Researcher: The target is the CST complex subunit STN1 from Pentapetalae, possibly just one domain of it.

Target sequence: MDALYNTHVKLLAFDFLSLTPSSSDPTSFSRKPSPLFFSRAETLGVVTTRELKPNRFLKFTIDDGTGCIPCILWLNHLTSPYFSRRSPPDVRLIASVAARFASQIQLGVVARVRGKITAYRGSVQITQLSNIFEVFGIVIDGELEYCNFGHP

Starting minibinder: DEEFIDALAEIFKQAANVLDFALVDEFRDFFFEVLRRYGDDPEKILRALREKLEELERRKAANQ

In silico complex, binder last:
Amino acid sequence: MDALYNTHVKLLAFDFLSLTPSSSDPTSFSRKPSPLFFSRAETLGVVTTRELKPNRFLKFTIDDGTGCIPCILWLNHLTSPYFSRRSPPDVRLIASVAARFASQIQLGVVARVRGKITAYRGSVQITQLSNIFEVFGIVIDGELEYCNFGHP
Amino acid sequence: DEEFIDALAEIFKQAANVLDFALVDEFRDFFFEVLRRYGDDPEKILRALREKLEELERRKAANQ
């Protein structure tokens, strides 16, 4: 088993945006010329765009100074087939926790985001945080100088 | 109730930060079991989750 299979690999956006999918496993990615493949990434930066669709998703971008990584946080727990066999109060609790995370991801906040890497139109994105624990892997490490940009 | 949600969010953040994917799956399954067993007792839920997280962290460290 590849040691990186279950690991979120830390990448700068410059390196993340150069990832290519494996020809034998399109869910795995590598940065050439490295022979190592991985399927999950971690990024740290400032939230620079934000689009919230309640009970569907939060889309946002992380800017780490080397580029911008698009991210998605799924908020569709109440309608997801994954939870169809769970009791409604339990699903509402999980949805409430996810909504709490979404409320912390605001423009100008420093956020650490973990998730699966997906490809879109030949480019890579962190576009799906579809596992309940991937949702919970978003860590707000504190606010960098957001007030400095927003202070008059 | 808001205090309970905040405590869960912190526990889930810790789990996502310290556990590998396989252990996160085990923690998720345990979470649903705890809700089923202790569904109306937030303090028992939080205690059980914290104890499980500590166990999984120890198991991960022992495997390194």

Modeller: All structures and binding outcomes here are computed predictions, not experimental measurements.

Researcher: What does L8D+K13Y do to the binder?

Modeller: Predicted affinity falls sharply. In the binder's first helix, L8 lies against target L93 and V97, and K13 against target F101. The candidate has no reliable placement. Putting a charged aspartate on a greasy patch is a plausible cause, but the tyrosine could contribute. The starting design remains the parent, the best design so far.

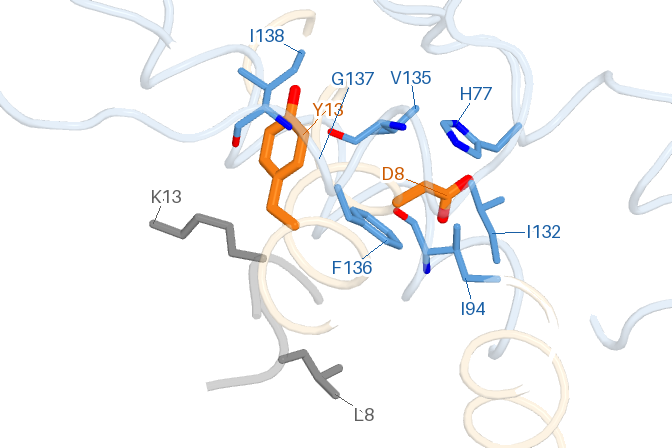
L8D+K13Y in the parent's pose near target I94, I132 and F136, with old side chains gray, new ones orange and target residues blue, as in all close-ups. Here and below, any dashes link polar atoms that lie close in one sampled model; the description keeps to bonds found in a majority of the models.

Researcher: And R28E+F32W, in the second helix?

Modeller: This pair is computed to be favorable. E28 keeps the arginine's contacts with target I132 and F133 and adds a hydrogen bond to target Y82. F32 touched target R86, I94 and I132, while the larger W32 meets F83 and R86. Binder E2 loses its salt bridge to target R100. The new hydrogen bond or the broader ring could explain the gain, and both mutations pass into the new parent.

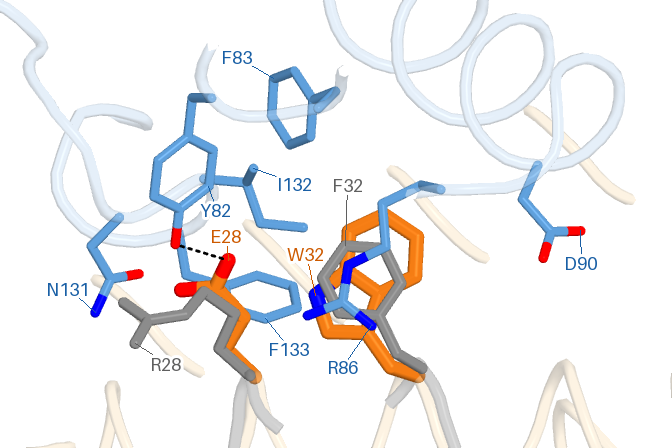
R28E+F32W with target Y82, F83, R86, I132 and F133.

Researcher: What happens with E28I?

Modeller: It is predicted to impair binding severely, and the model cannot settle on a pose. Isoleucine might seem suited to target I132 and F133, but it cannot replace the glutamate's hydrogen bond to Y82. This site appears to need more than nonpolar contact, so E28 stays.

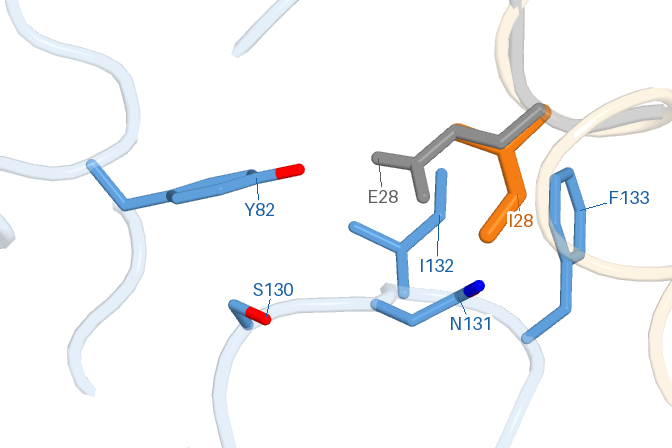
E28I in the parent's pose beside target Y82, I132 and F133.

Researcher: How does L8W+N17D fare?

Modeller: Predicted affinity decreases greatly. In this parent, L8 covers target L93 and V97, while N17, at the end of the first helix, only grazes target R114 and I138. With no trustworthy pose for the candidate, I cannot say whether the bulky tryptophan or the new charge is responsible. Neither is kept.

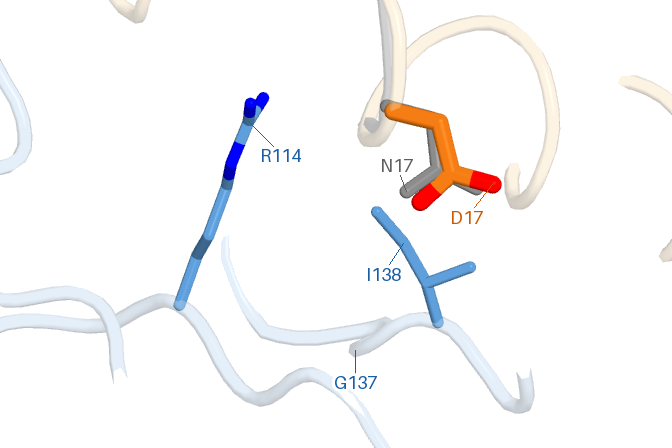
N17D in the parent's pose near target R114, G137 and I138.

Researcher: What about F12N+E28M?

Modeller: The combination is computed to be highly unfavorable. The parent's F12, in the first helix, nestles among target I94, V97, F133 and F136, and E28 bonds to target Y82. The candidate docks differently: N12 touches target L12 and hydrogen-bonds to the backbone of target D64, while M28 meets target K10, L11, L12 and T43. Losing both a hydrophobic anchor and a polar link may undo the original fit. The parent stands.

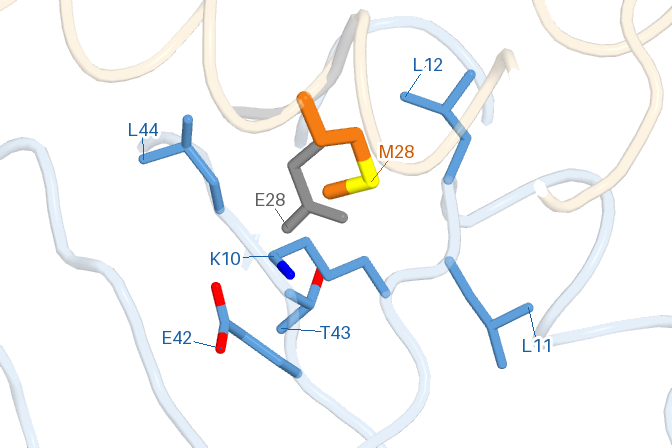
E28M near target K10, L11, L12 and T43, with the parent overlaid on the candidate's pose.

Researcher: What does A9L do in the first helix?

Modeller: Predicted affinity rises. Alanine hardly reaches target V97, whereas leucine contacts V97, R100, F101 and F136, apparently filling a largely hydrophobic space. Nearby, binder A16 gains contact with target F133, and binder N17 with target G137. This candidate becomes the parent, carrying A9L+R28E+F32W.

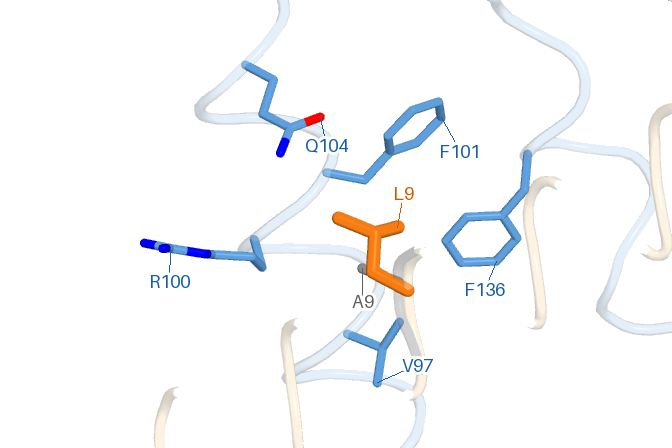
A9L among target V97, R100, F101 and F136.

Researcher: How about F27I+W32Q?

Modeller: These are expected to reduce affinity drastically. In the second helix, F27 rests on target F133, and W32 now spans target F83, R86 and I94. The candidate gives no dependable pose. Removing both rings probably costs too much packing surface, although their shares cannot be separated. Both rings stay.

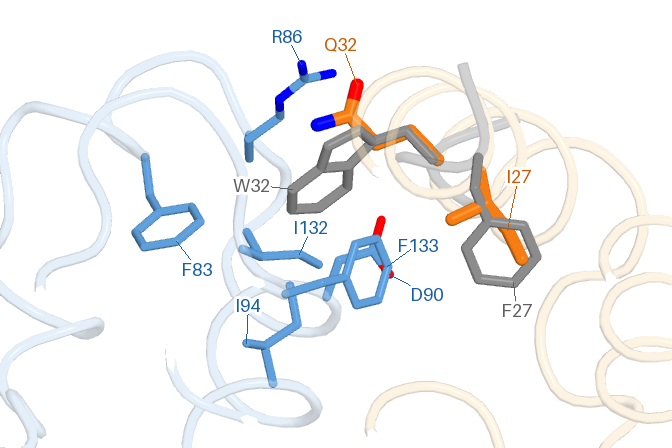
F27I+W32Q in the parent's pose near target F83, R86, I94 and F133.

Researcher: F12Y adds just a hydroxyl. What follows?

Modeller: Predicted affinity decreases. F12 touches target V97, F133 and F136. Tyrosine keeps F133 but trades the others for F101 and I132, hydrogen-bonding to the I132 backbone. Binder N17 and E28 gain hydrogen bonds to target R114 and N131, yet binder L9 and N17 lose their hold on target F136, and A16 leaves target F133. The new polar bonds seem not to repay the disturbed packing, so F12 is retained.

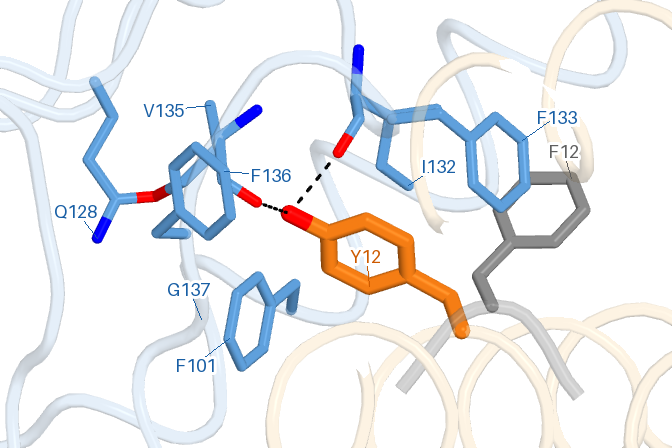
F12Y with target F101, I132, F133 and F136.

Researcher: And W32V?

Modeller: Predicted affinity falls steeply. Where tryptophan covers target F83, R86 and I94, valine only brushes R86. The binder shifts, and its N17 loses hydrogen bonds to target R112 and the F136 backbone, along with contact to G137. A large ring here seems to steady even distant parts of the interface. W32 remains.

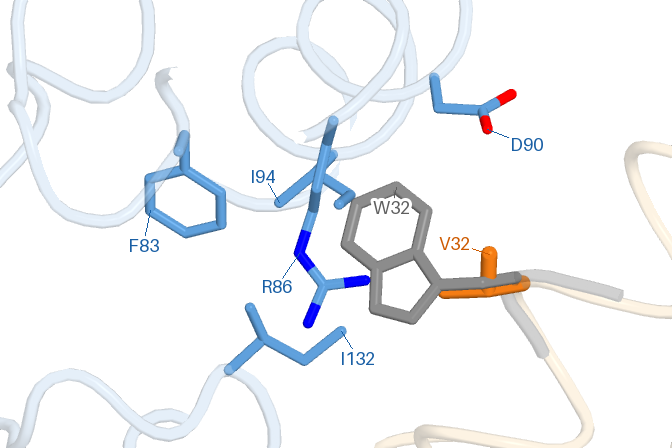
W32V beside target F83, R86 and I94.

Researcher: What comes of L9A+F31L?

Modeller: The pair is predicted to impair binding. Back at alanine, position 9 loses target R100 and F101 and scarcely reaches V97 and F136. In the second helix, F31 touches target I94, I132 and F133, but leucine keeps only F133. Binder F12 picks up target I94, and E28 bonds to target N131, evidently without compensating. Reversing A9L probably accounts for some of the loss. The parent is unchanged.

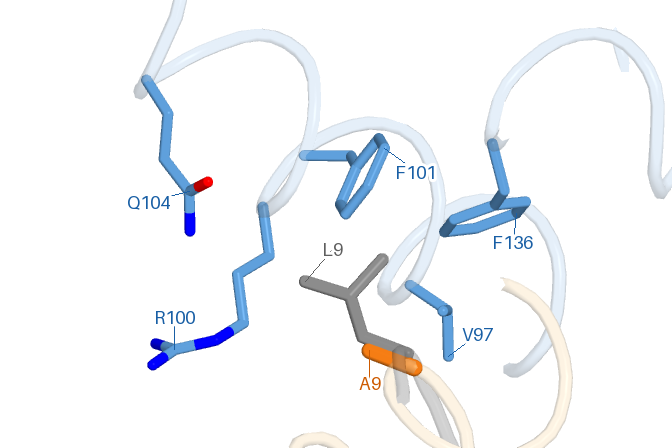
L9A near target V97, R100, F101 and F136.

Researcher: What if the mutations are F12Y+K13P?

Modeller: Together they are computed to be strongly unfavorable. Y12 again leaves target V97 and F136 for F101 and the I132 backbone. K13 lies along target F101 and hydrogen-bonds to Q104, whereas proline makes no lasting contact. The pose shifts, and despite fresh contacts elsewhere, binder I5 and L8 slip off target V97, with L8 also leaving L93. F12Y alone costs less, so proline probably adds harm by removing the lysine's contacts or distorting the helix. Neither carries forward.

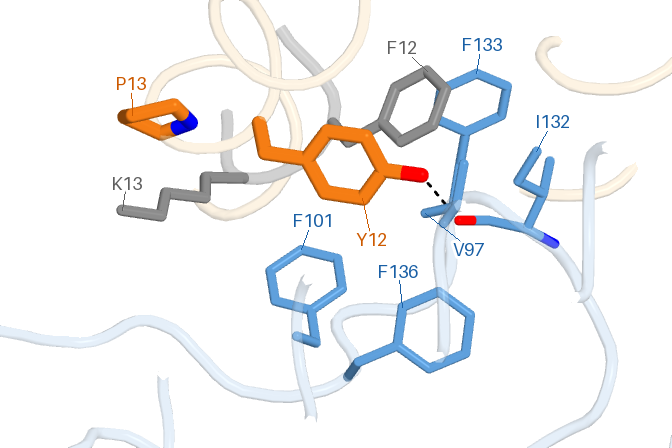
F12Y+K13P near target V97, F101, I132 and F136, with the parent overlaid on the candidate's pose.

Researcher: How does F12M+L35N compare?

Modeller: It is expected to reduce affinity. M12 keeps target F133 and F136 but exchanges V97 for I94. In the second helix, L35 touches target D90 and L93, while asparagine retains only D90. Binder N17 also loses its links to target R112, F136 and G137. Either the flexible methionine or the polar asparagine could loosen the fit, and both are dropped.

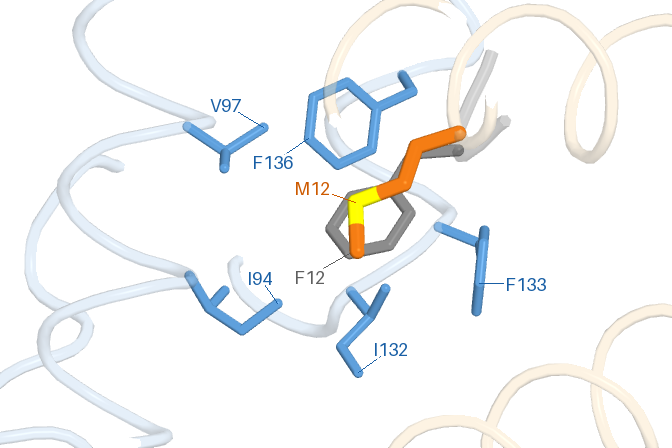
F12M among target I94, V97, F133 and F136.

Researcher: What is the effect of F31H?

Modeller: Predicted affinity decreases sharply, and no convincing pose emerges. F31 sits against target I94, I132 and F133, all nonpolar. Histidine is also a ring, but it is smaller and its nitrogens need polar partners, which this patch probably cannot offer. The parent keeps F31.

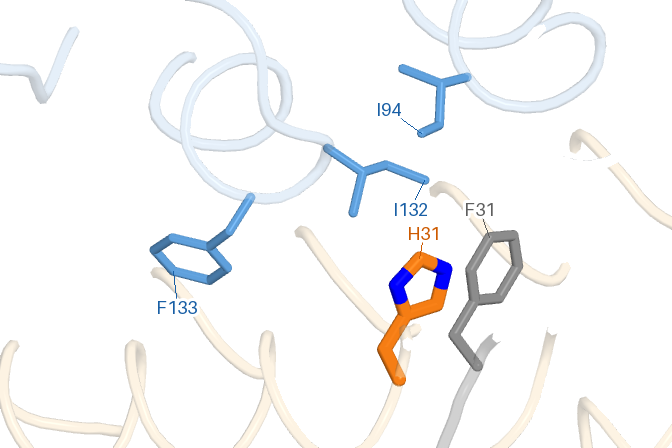
F31H beside target I94, I132 and F133.

Researcher: And L9I+W32A?

Modeller: This candidate is predicted to impair binding greatly. The parent's L9 fits among target V97, R100, F101 and F136, and W32 covers target F83, R86 and I94, but the candidate's placement is uncertain. Given the W32V result, alanine at 32 could suffice to explain the loss, leaving isoleucine's own effect unknown. Neither is adopted.

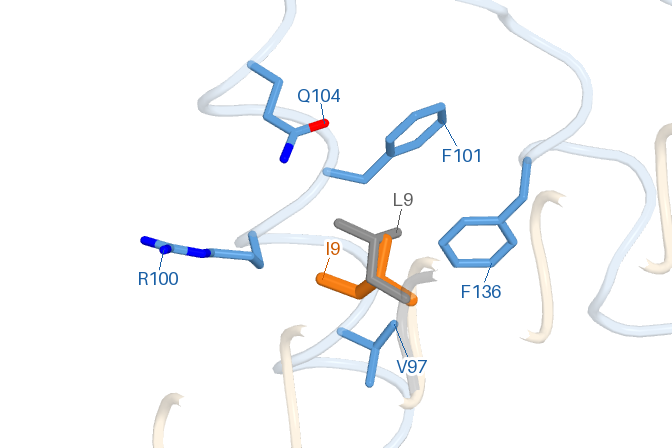
L9I in the parent's pose near target V97, R100, F101 and F136.

Researcher: What does L8Y do?

Modeller: Predicted affinity is essentially unchanged. Tyrosine touches target L93 and V97 just as leucine does, though binder F4 loses its contact with L93. The site therefore has room for a ring, and size alone is an uncertain explanation for the L8W+N17D result. With no gain, L8 stays.

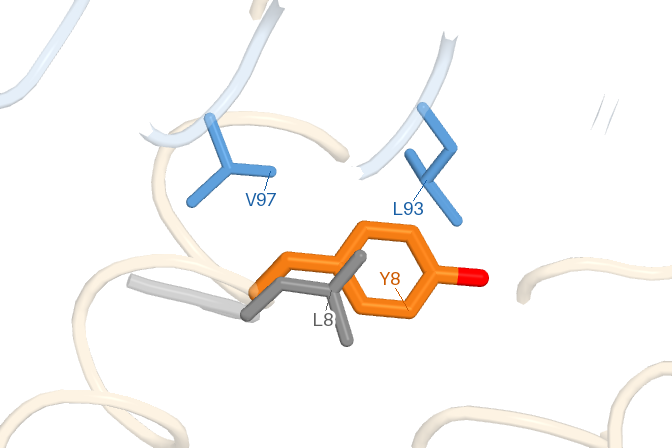
L8Y against target L93 and V97.

Researcher: What about D6P+F27L?

Modeller: Predicted affinity falls a long way, with no credible pose. D6, in the first helix, forms a salt bridge with target R100. Proline removes that charge and may strain the helix, while leucine removes the F27 ring that meets target F133. Either could matter, and the parent holds.

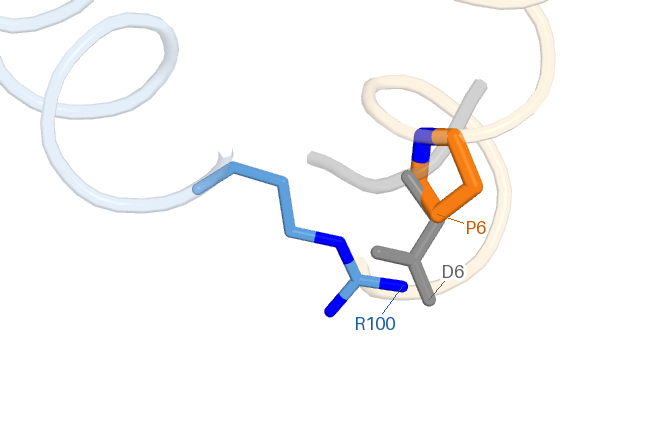
D6P near target R100.

Researcher: How does E28K turn out?

Modeller: It is computed to be very unfavorable. Like glutamate, lysine hydrogen-bonds to target Y82 and touches F133, but it loses N131 and I132. Binder N17 also lets go of target R112, F136 and G137. The Y82 bond alone is apparently insufficient. Charge reversal may contribute, though the starting design binds in the model with arginine here. E28 is kept.

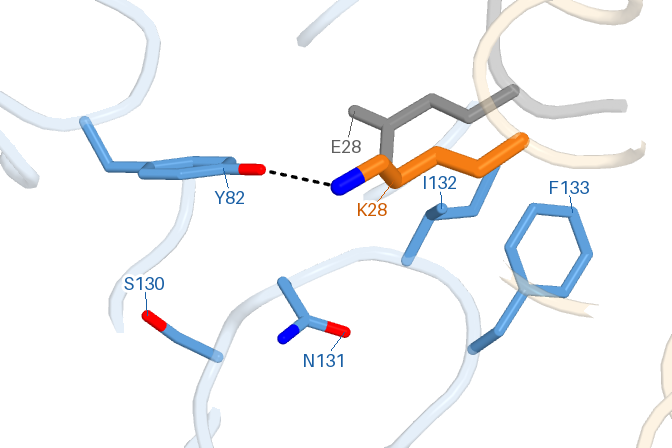
E28K with target Y82, N131, I132 and F133.

Researcher: And F4Y?

Modeller: Predicted affinity stays about level. Near the start of the first helix, either ring leans on target L93, and the hydroxyl gains no target partner. The parent keeps F4.

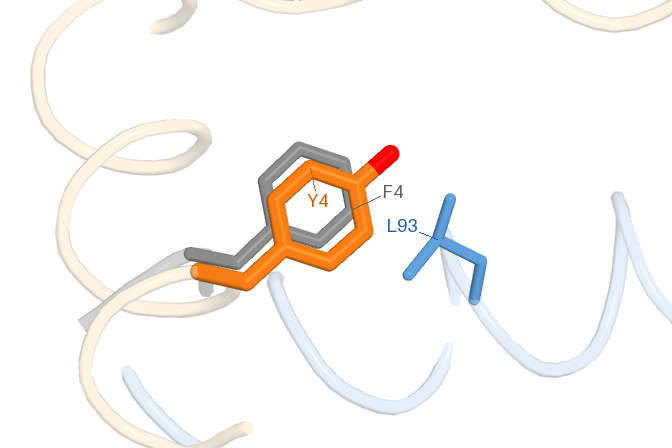
F4Y beside target L93.

Researcher: Which design is best overall?

Modeller: The one carrying A9L+R28E+F32W. Its predicted affinity is far above that of the starting design, and its interface is modelled with confidence.

Final sequence: DEEFIDALLEIFKQAANVLDFALVDEFEDFFWEVLRRYGDDPEKILRALREKLEELERRKAANQ

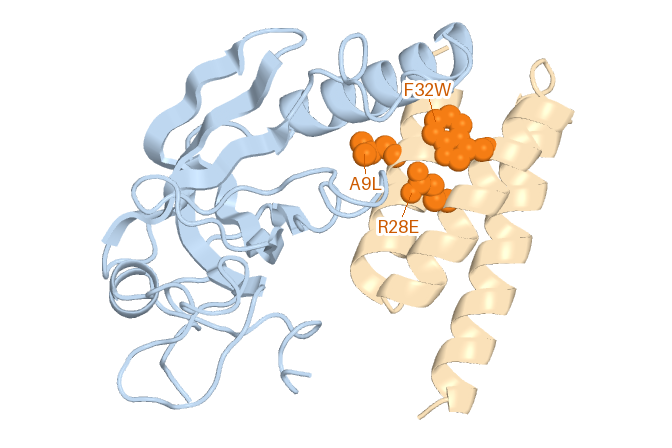
The whole final complex, with the target pale blue, the binder pale orange and the side chains at A9L, R28E and F32W as orange spheres.

Researcher: What does this target want from a binder?

Modeller: The predictions favor two helices covering the hydrophobic surface formed by target L93, I94, V97, F101, I132, F133 and F136. On the binder, they favor leucine over alanine at 9, phenylalanine at 12 and 31, and a large aromatic at 32, facing target F83 and R86. Binder I5, F27 and L35 extend the packing, though none is mutated alone. Positions 4 and 8 accept tyrosine without benefit.

Around that core, the predictions favor glutamate at 28, bonded to target Y82 and lying against N131, I132 and F133. The modelled interface also pairs binder D6 with target R100, K13 with target Q104, D25 with target N131, and N17 with target R112 and the F136 backbone.

They argue against a small side chain at 32, tyrosine at 12, histidine at 31, and isoleucine or lysine at 28. From paired mutations only, they also caution against proline in the first helix and aspartate at 8, and throughout they favor preserving hydrophobic packing over trading it for extra hydrogen bonds.